The target was a DUF6894 domain-containing protein from Sphingopyxis.

Target sequence: MPRFFFHLFDGAEEIDAQGSELDDDASALREAIRFGGGLLRDDPDMLVRDQGLRINVTDESGELNCALIVQIVDAKWRPPPGG

Starting nanobody sequence: QVQLQESGGGLVQPGGSLRLSCAASGFLLDDGFMYWVRQAPEKGLEWVSTIRLSIGRTYYKDSVKGRFTVSRDNAKNTLYLQMNSLKPEDAAQYYCAKPKGLADYGGDFDDENFYRGQGTQVTVSS

Predicted structure:
């Protein structure tokens, strides 16, 4: 089975040295969603503290297969004046 | 080679306290996640708590919040579980665990996906 690596970035970073053996790219995507979902279930404040999370899924060569990005968009946010 | 060794279990009365230790070797307590899990007789493994080592943040099963505290001593490469106000339902074999792959976080606790030690027994009886 192919091996995929799930790297977490949320202001800090966690590099997946071991990886996981999964059937295919679709399985790796579902695993990233399950992993990210578990993190958010356990620590919902993670998105507020760090303006989001990113999970990069790579193969053994380090090539990016997909990424899961979760963000909070604040509808009341206003950009600073341009000048 | 990752190795984990739990200790500090024993017999306590309800309302008592114990501190479990998890001596780690083969890695430093500075990145990734570690767990405390437990197994009561004739039951499956149950998640108790998590620490994210890079930032020291801790997470707890609702039934143990406010009673259990995870900590670590990086100089001793040891993770701790302070258990206060123990109840009969807390009686179990306790393991510290480390996901083999980072994405094994939140998945099934088994020897294929997690490193763990031999465990340490906590018995709560009157």
């Amino acid at each position: 089975m192919p091996r995929f690596f799930f790297h977490l970035f949320d202001g800090a970073e966690e590099i997946d040295a071991q990886g996981s053996e999964l059937d295919d790219d679709a399985s790796a995507l579902r695993e990233a969603i399950r992993f990210g979902g578990g993190l958010l279930r356990d620590d919902p404040d993670m998105l507020v503290r760090d303006q989001g999370l990113r999970i990069n899924v790579t193969d053994e060569s380090g090539e990016l297969n997909c990424a899961l990005i979760v963000q909070i968009v604040d509808a009341k946010w206003r950009p600073p004046p341009g000048g | 080679q990752v190795q984990l060794q739990e200790s500090g279990g024993g017999l306590v009365q309800p309302g008592g306290s114990l501190r479990l230790s998890c001596a780690a070797s083969g890695f430093l307590l500075d990145d990734g996640f570690m767990y405390w899990v437990r197994q009561a007789p004739e039951k499956g493994l149950e998640w108790v708590s998590t620490i994210r080592l890079s930032i020291g943040r801790t997470y707890y099963k609702d039934s143990v919040k406010g009673r259990f505290t995870v900590s670590r001593d990086n100089a001793k490469n040891t993770l701790y579980l302070q258990m206060n106000s123990l109840k009969p339902e807390d009686a179990a074999q306790y393991y510290c665990a480390k996901p083999k792959g980072l994405a094994d976080y939140g998945g099934d606790f088994d020897d294929e996906n997690f490193y763990r030690g031999q465990g340490t027994q906590v018995t709560v009886s009157s």

All structures and effects on binding described here were computed by a prediction model, and none was measured at the bench.

Round 1 made the mutation Y105→W in the binder's CDR3. The tyrosine had rested against the target's helical F35, G38 and L39, with hydrogen bonds to D42 and, through backbone, R34. Predicted binding dropped sharply, and the starting design remained the incumbent. The variant could not be placed reliably, so its contacts were unknown; the indole may have been too bulky for this site.

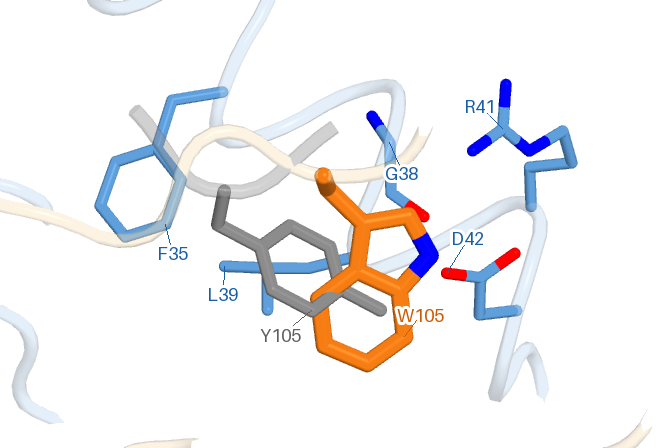
Y105→W overlaid on the earlier pose, with the old side chain gray, the new one orange, and target F35, G38, L39, R41 and D42 blue. Each close-up shows one of several predicted models, with close polar atoms joined by dashes; the description keeps to bonds found in a majority of the models.

Round 2 tried G107→R in CDR3, where the glycine had grazed target R34. This counted as a predicted upgrade to binding, and the variant became the incumbent. The arginine formed a salt bridge with target D42, which probably outweighed repulsion from the target's nearby R41.

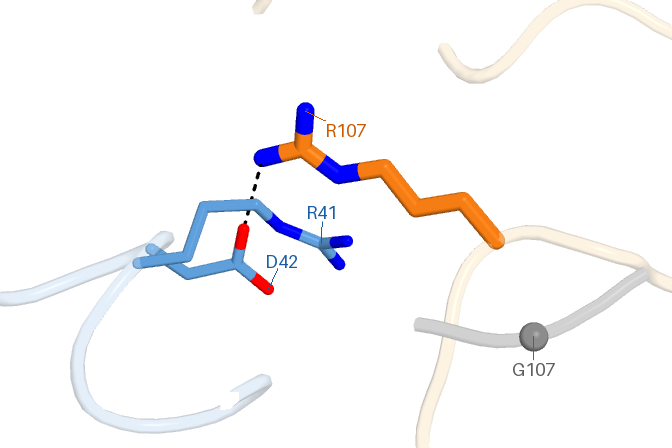
G107→R near target R41 and D42, with the old binder overlaid on the new pose.

Round 3 introduced L102→R in CDR3, replacing a leucine nestled against target E14, D16 and F35. The modelled interaction weakened greatly. The arginine hydrogen-bonded to the backbone of target F6, E14 and I15, but binder G32 and A103 lost their backbone hydrogen bonds, and A103 left target F35. Fitting a long, charged side chain here seemed to disturb its neighbours.

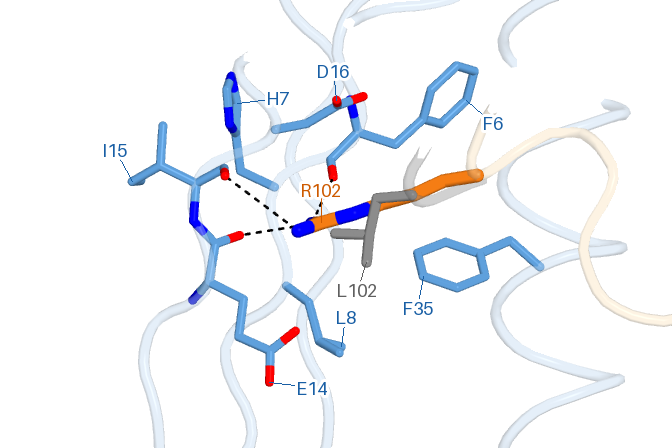
L102→R among target F6, E14, I15, D16 and F35.

Round 4 tested D104→Y in CDR3, where the aspartate had sat near the like-charged target E31. Predicted affinity fell. The tyrosine only brushed target S20, and although binder R107 gained a salt bridge to E31, binder A103 lost its hold on target R34 and F35. Relieving the repulsion apparently did not repay that loss.

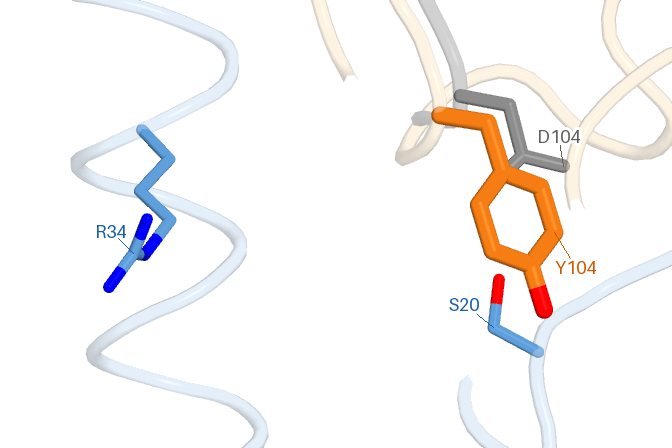
D104→Y with target S20 and R34.

Round 5 made Y105→G, removing the binder ring that lay across target F35, G38, L39 and D42. Computed binding dropped steeply. The glycine made only a backbone hydrogen bond to target E31, and contacts shifted elsewhere. The likely cost was losing both the ring's cover of the helix and the hydrogen bond to D42.

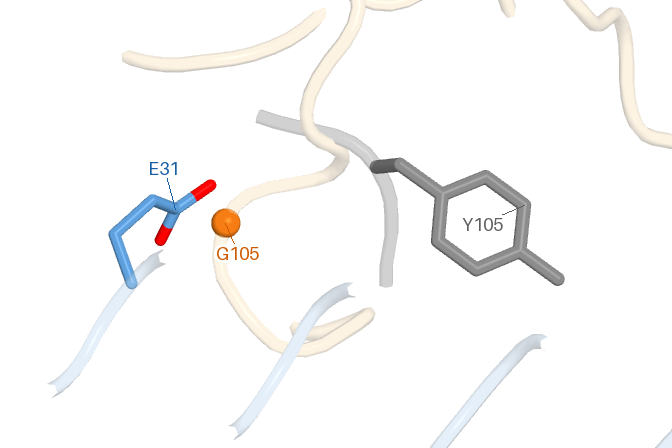
Y105→G near target E31, with the old binder overlaid on the new pose.

Round 6 put G32→R into CDR1, where the glycine had a backbone hydrogen bond to target E14. This amounted to a large downgrade in predicted binding. The arginine paired with target D16, but the E14 bond vanished, as did hydrogen bonds from binder Y59, A103 and Y105. Making room for the side chain may have displaced the binder.

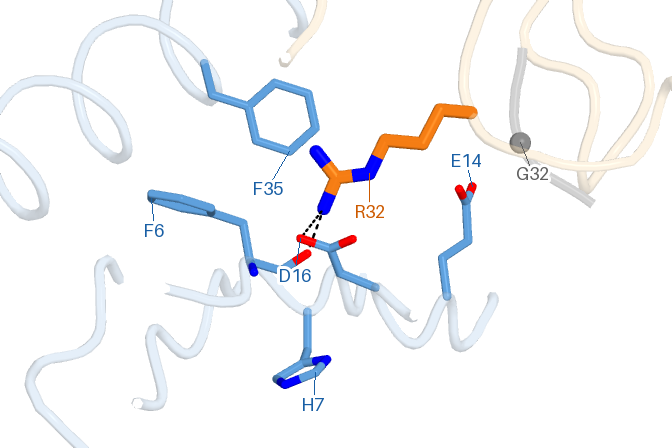
G32→R with target F6, H7, E14, D16 and F35.

Round 7 tried I55→V in CDR2, at a residue in light contact with target A12. The modelled interaction strengthened, and the mutation was carried forward. Valine touched A12 just as lightly, while binder R107 switched its salt bridge from target D42 to E31. The local contacts did not explain the gain.

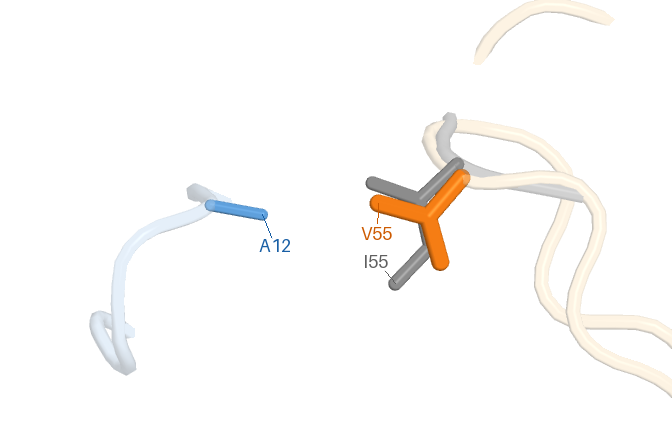
I55→V beside target A12.

Round 8 tested N113→Y, at a CDR3 position with no lasting target contact. Predicted affinity rose, and Y113 joined R107 and V55 in the incumbent. The tyrosine made no lasting contact either, so an effect on loop shape was only a guess.

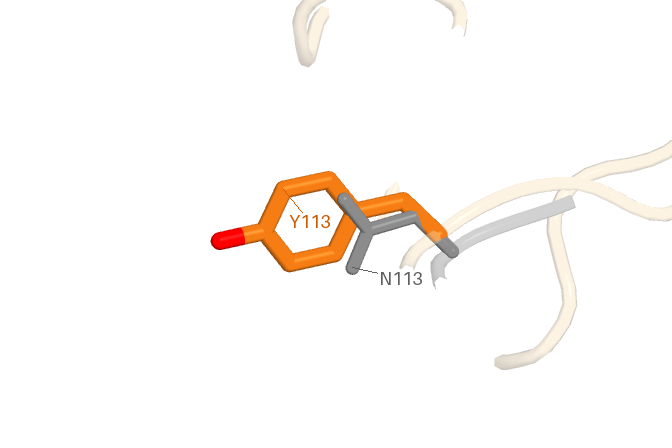
N113→Y, with no target residue near enough to draw.

Round 9 made F33→H in CDR1, where the phenylalanine had pressed against target L8 and L39. Predicted binding dropped heavily. Histidine merely skimmed L39, and binder L102 lost its backbone hydrogen bond to target D16. A smaller, more polar ring was presumably a poor partner for the leucines.

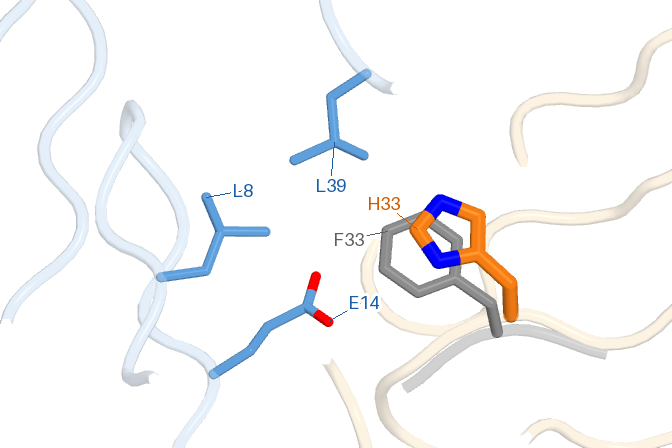
F33→H with target L8, E14 and L39.

Round 10 introduced S54→T in CDR2, where the serine had hydrogen-bonded to target E14. The mutation was about neutral for predicted binding and was not kept. Threonine preserved the bond and also leaned on E14, suggesting that the hydroxyl did the work and the methyl added little.

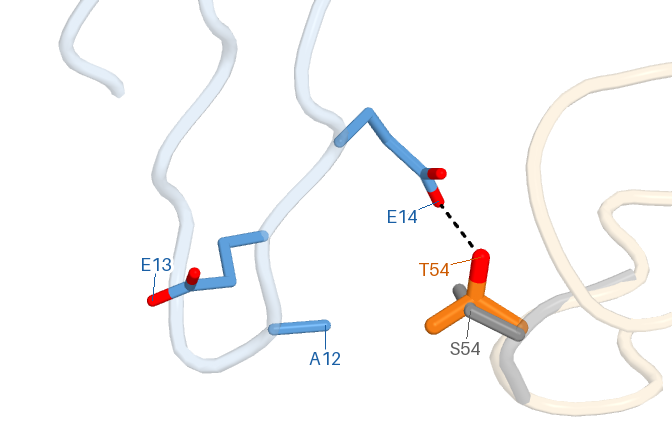
S54→T beside target A12, E13 and E14.

Round 11 tried G101→N in CDR3, where the glycine had lightly touched target D16, Q18 and G19. The modelled interaction persisted at about the same strength, and the incumbent stayed. Asparagine brushed target Q18, G19 and S20, while binder L102 lost its backbone bond to D16. There appeared to be room for a side chain but little to gain.

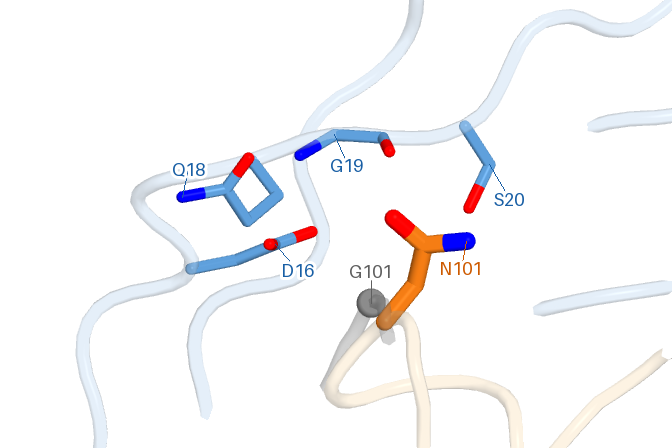
G101→N with target D16, Q18, G19 and S20.

Round 12 tested F33→V, again replacing the binder ring that met target L8 and L39. Predicted affinity fell a long way. Valine made no sustained contact with the target. Being hydrophobic was evidently not enough without the reach of phenylalanine.

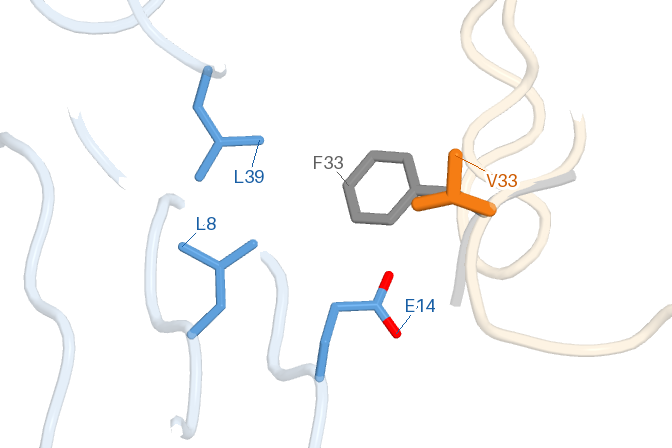
F33→V with target L8, E14 and L39.

Round 13 made D31→S in CDR1, where the aspartate had only grazed target E14. Computed binding stayed about level, so the mutation was set aside. Serine grazed E14 too, and binder Y115 gained a hydrogen bond to target Q18. Position 31 seemed too peripheral for this swap to matter.

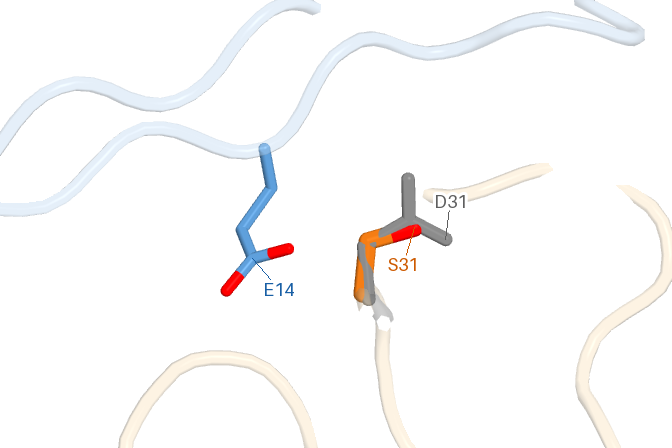
D31→S near target E14.

Round 14 applied R107→G to the incumbent, whose arginine formed a salt bridge with target E31 and lay against R34. This was a major downgrade to predicted binding. Glycine held no stable contact, and binder A103 and Y105 lost their backbone hydrogen bonds to R34. The arginine probably helped hold this stretch of CDR3 against the helix.

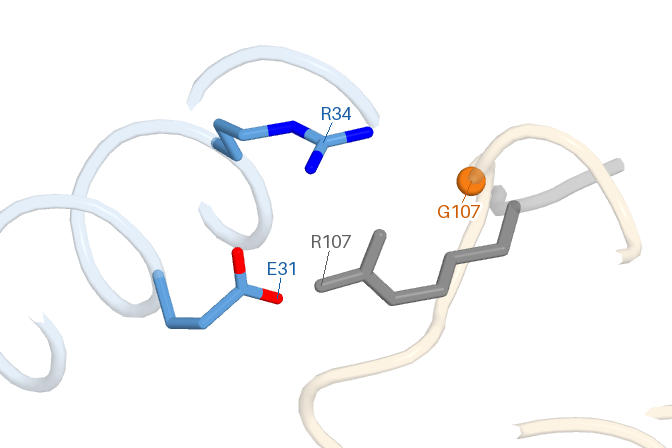
R107→G with target E31 and R34.

Round 15 introduced G101→S at the binder glycine bordering target D16, Q18 and G19. The predicted interaction remained about as strong, and glycine was retained. Serine gained a hydrogen bond to target S20, but binder L102 again lost its backbone bond to D16, so the changes may have cancelled.

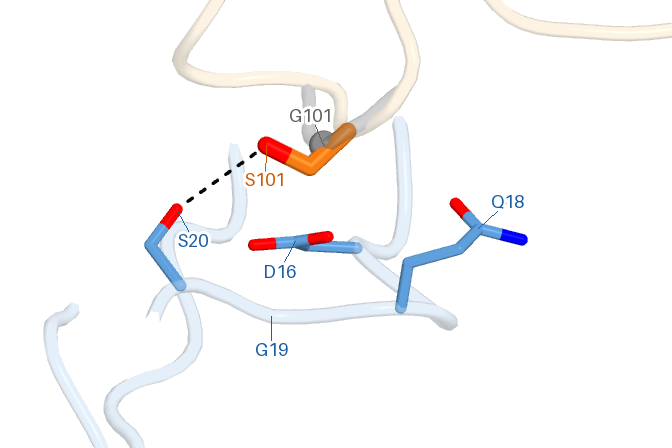
G101→S with target D16, Q18, G19 and S20.

Round 16 tried D104→L at the binder aspartate near target E31. Predicted affinity fell. Leucine made only glancing contact with target E31 and R34, while binder F33 came off target L8 and binder L102 lost its bond to target D16. Together with the tyrosine result, this suggested that aspartate supported the loop's arrangement despite its charge.

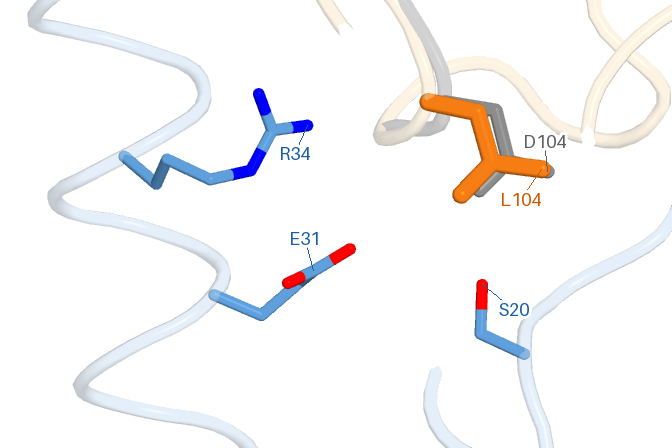
D104→L with target S20, E31 and R34.

Round 17 made R107→S, shortening the binder side chain that paired with target E31 and rested on R34. Predicted binding dropped, and the incumbent stood. Serine scarcely reached R34 and, like glycine, offered no salt bridge, which was the likely cause.

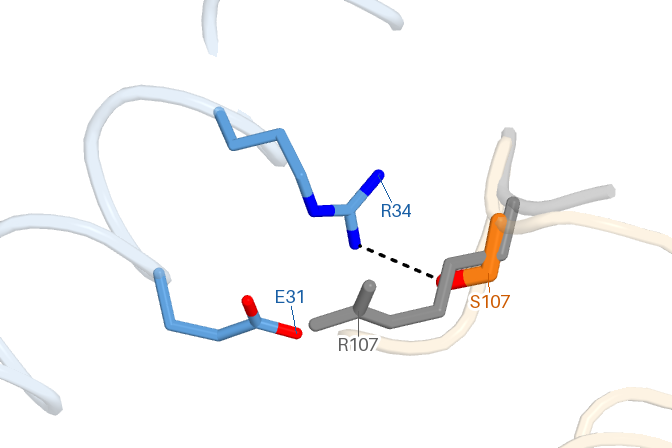
R107→S with target E31 and R34.

The best design overall carried I55→V, G107→R and N113→Y. It ranked far above the start in predicted binding, and its interface was modelled with confidence.

Final sequence: QVQLQESGGGLVQPGGSLRLSCAASGFLLDDGFMYWVRQAPEKGLEWVSTIRLSVGRTYYKDSVKGRFTVSRDNAKNTLYLQMNSLKPEDAAQYYCAKPKGLADYGRDFDDEYFYRGQGTQVTVSS

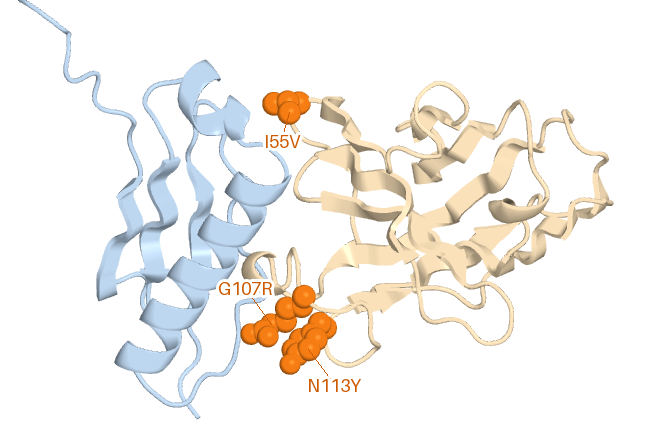
The final complex, with the target pale blue, the binder pale orange, and the side chains of binder V55, R107 and Y113 as orange spheres.

The predictions favored a binder with well-fitted hydrophobic side chains at the centre: phenylalanine at 33 against target L8 and L39, leucine at 102 against target E14, D16 and F35, and tyrosine at 105 covering target F35 and L39 while hydrogen-bonding to D42. They also favored glycine at 32, with its backbone bond to target E14, and arginine at 107, within reach of target E31 or D42. Serine and threonine served about equally at 54. Three unvaried binder residues also sat in the interface: R52 paired with target D10 and E14, Y59 bonded to target D43, and A103 met target F6, R34 and F35. Valine at 55, aspartate at 104 and tyrosine at 113 were preferred for reasons their own contacts did not reveal, while 31 and 101 tolerated the small polar residues tried.

The predictions argued against shrinking binder F33 or R107, exchanging Y105 for tryptophan or glycine, and putting a bulky hydrophobic residue at 104. They also disfavored arginine at 32 or 102, where, despite the acidic target residues nearby, the new contacts came with the loss of existing backbone hydrogen bonds.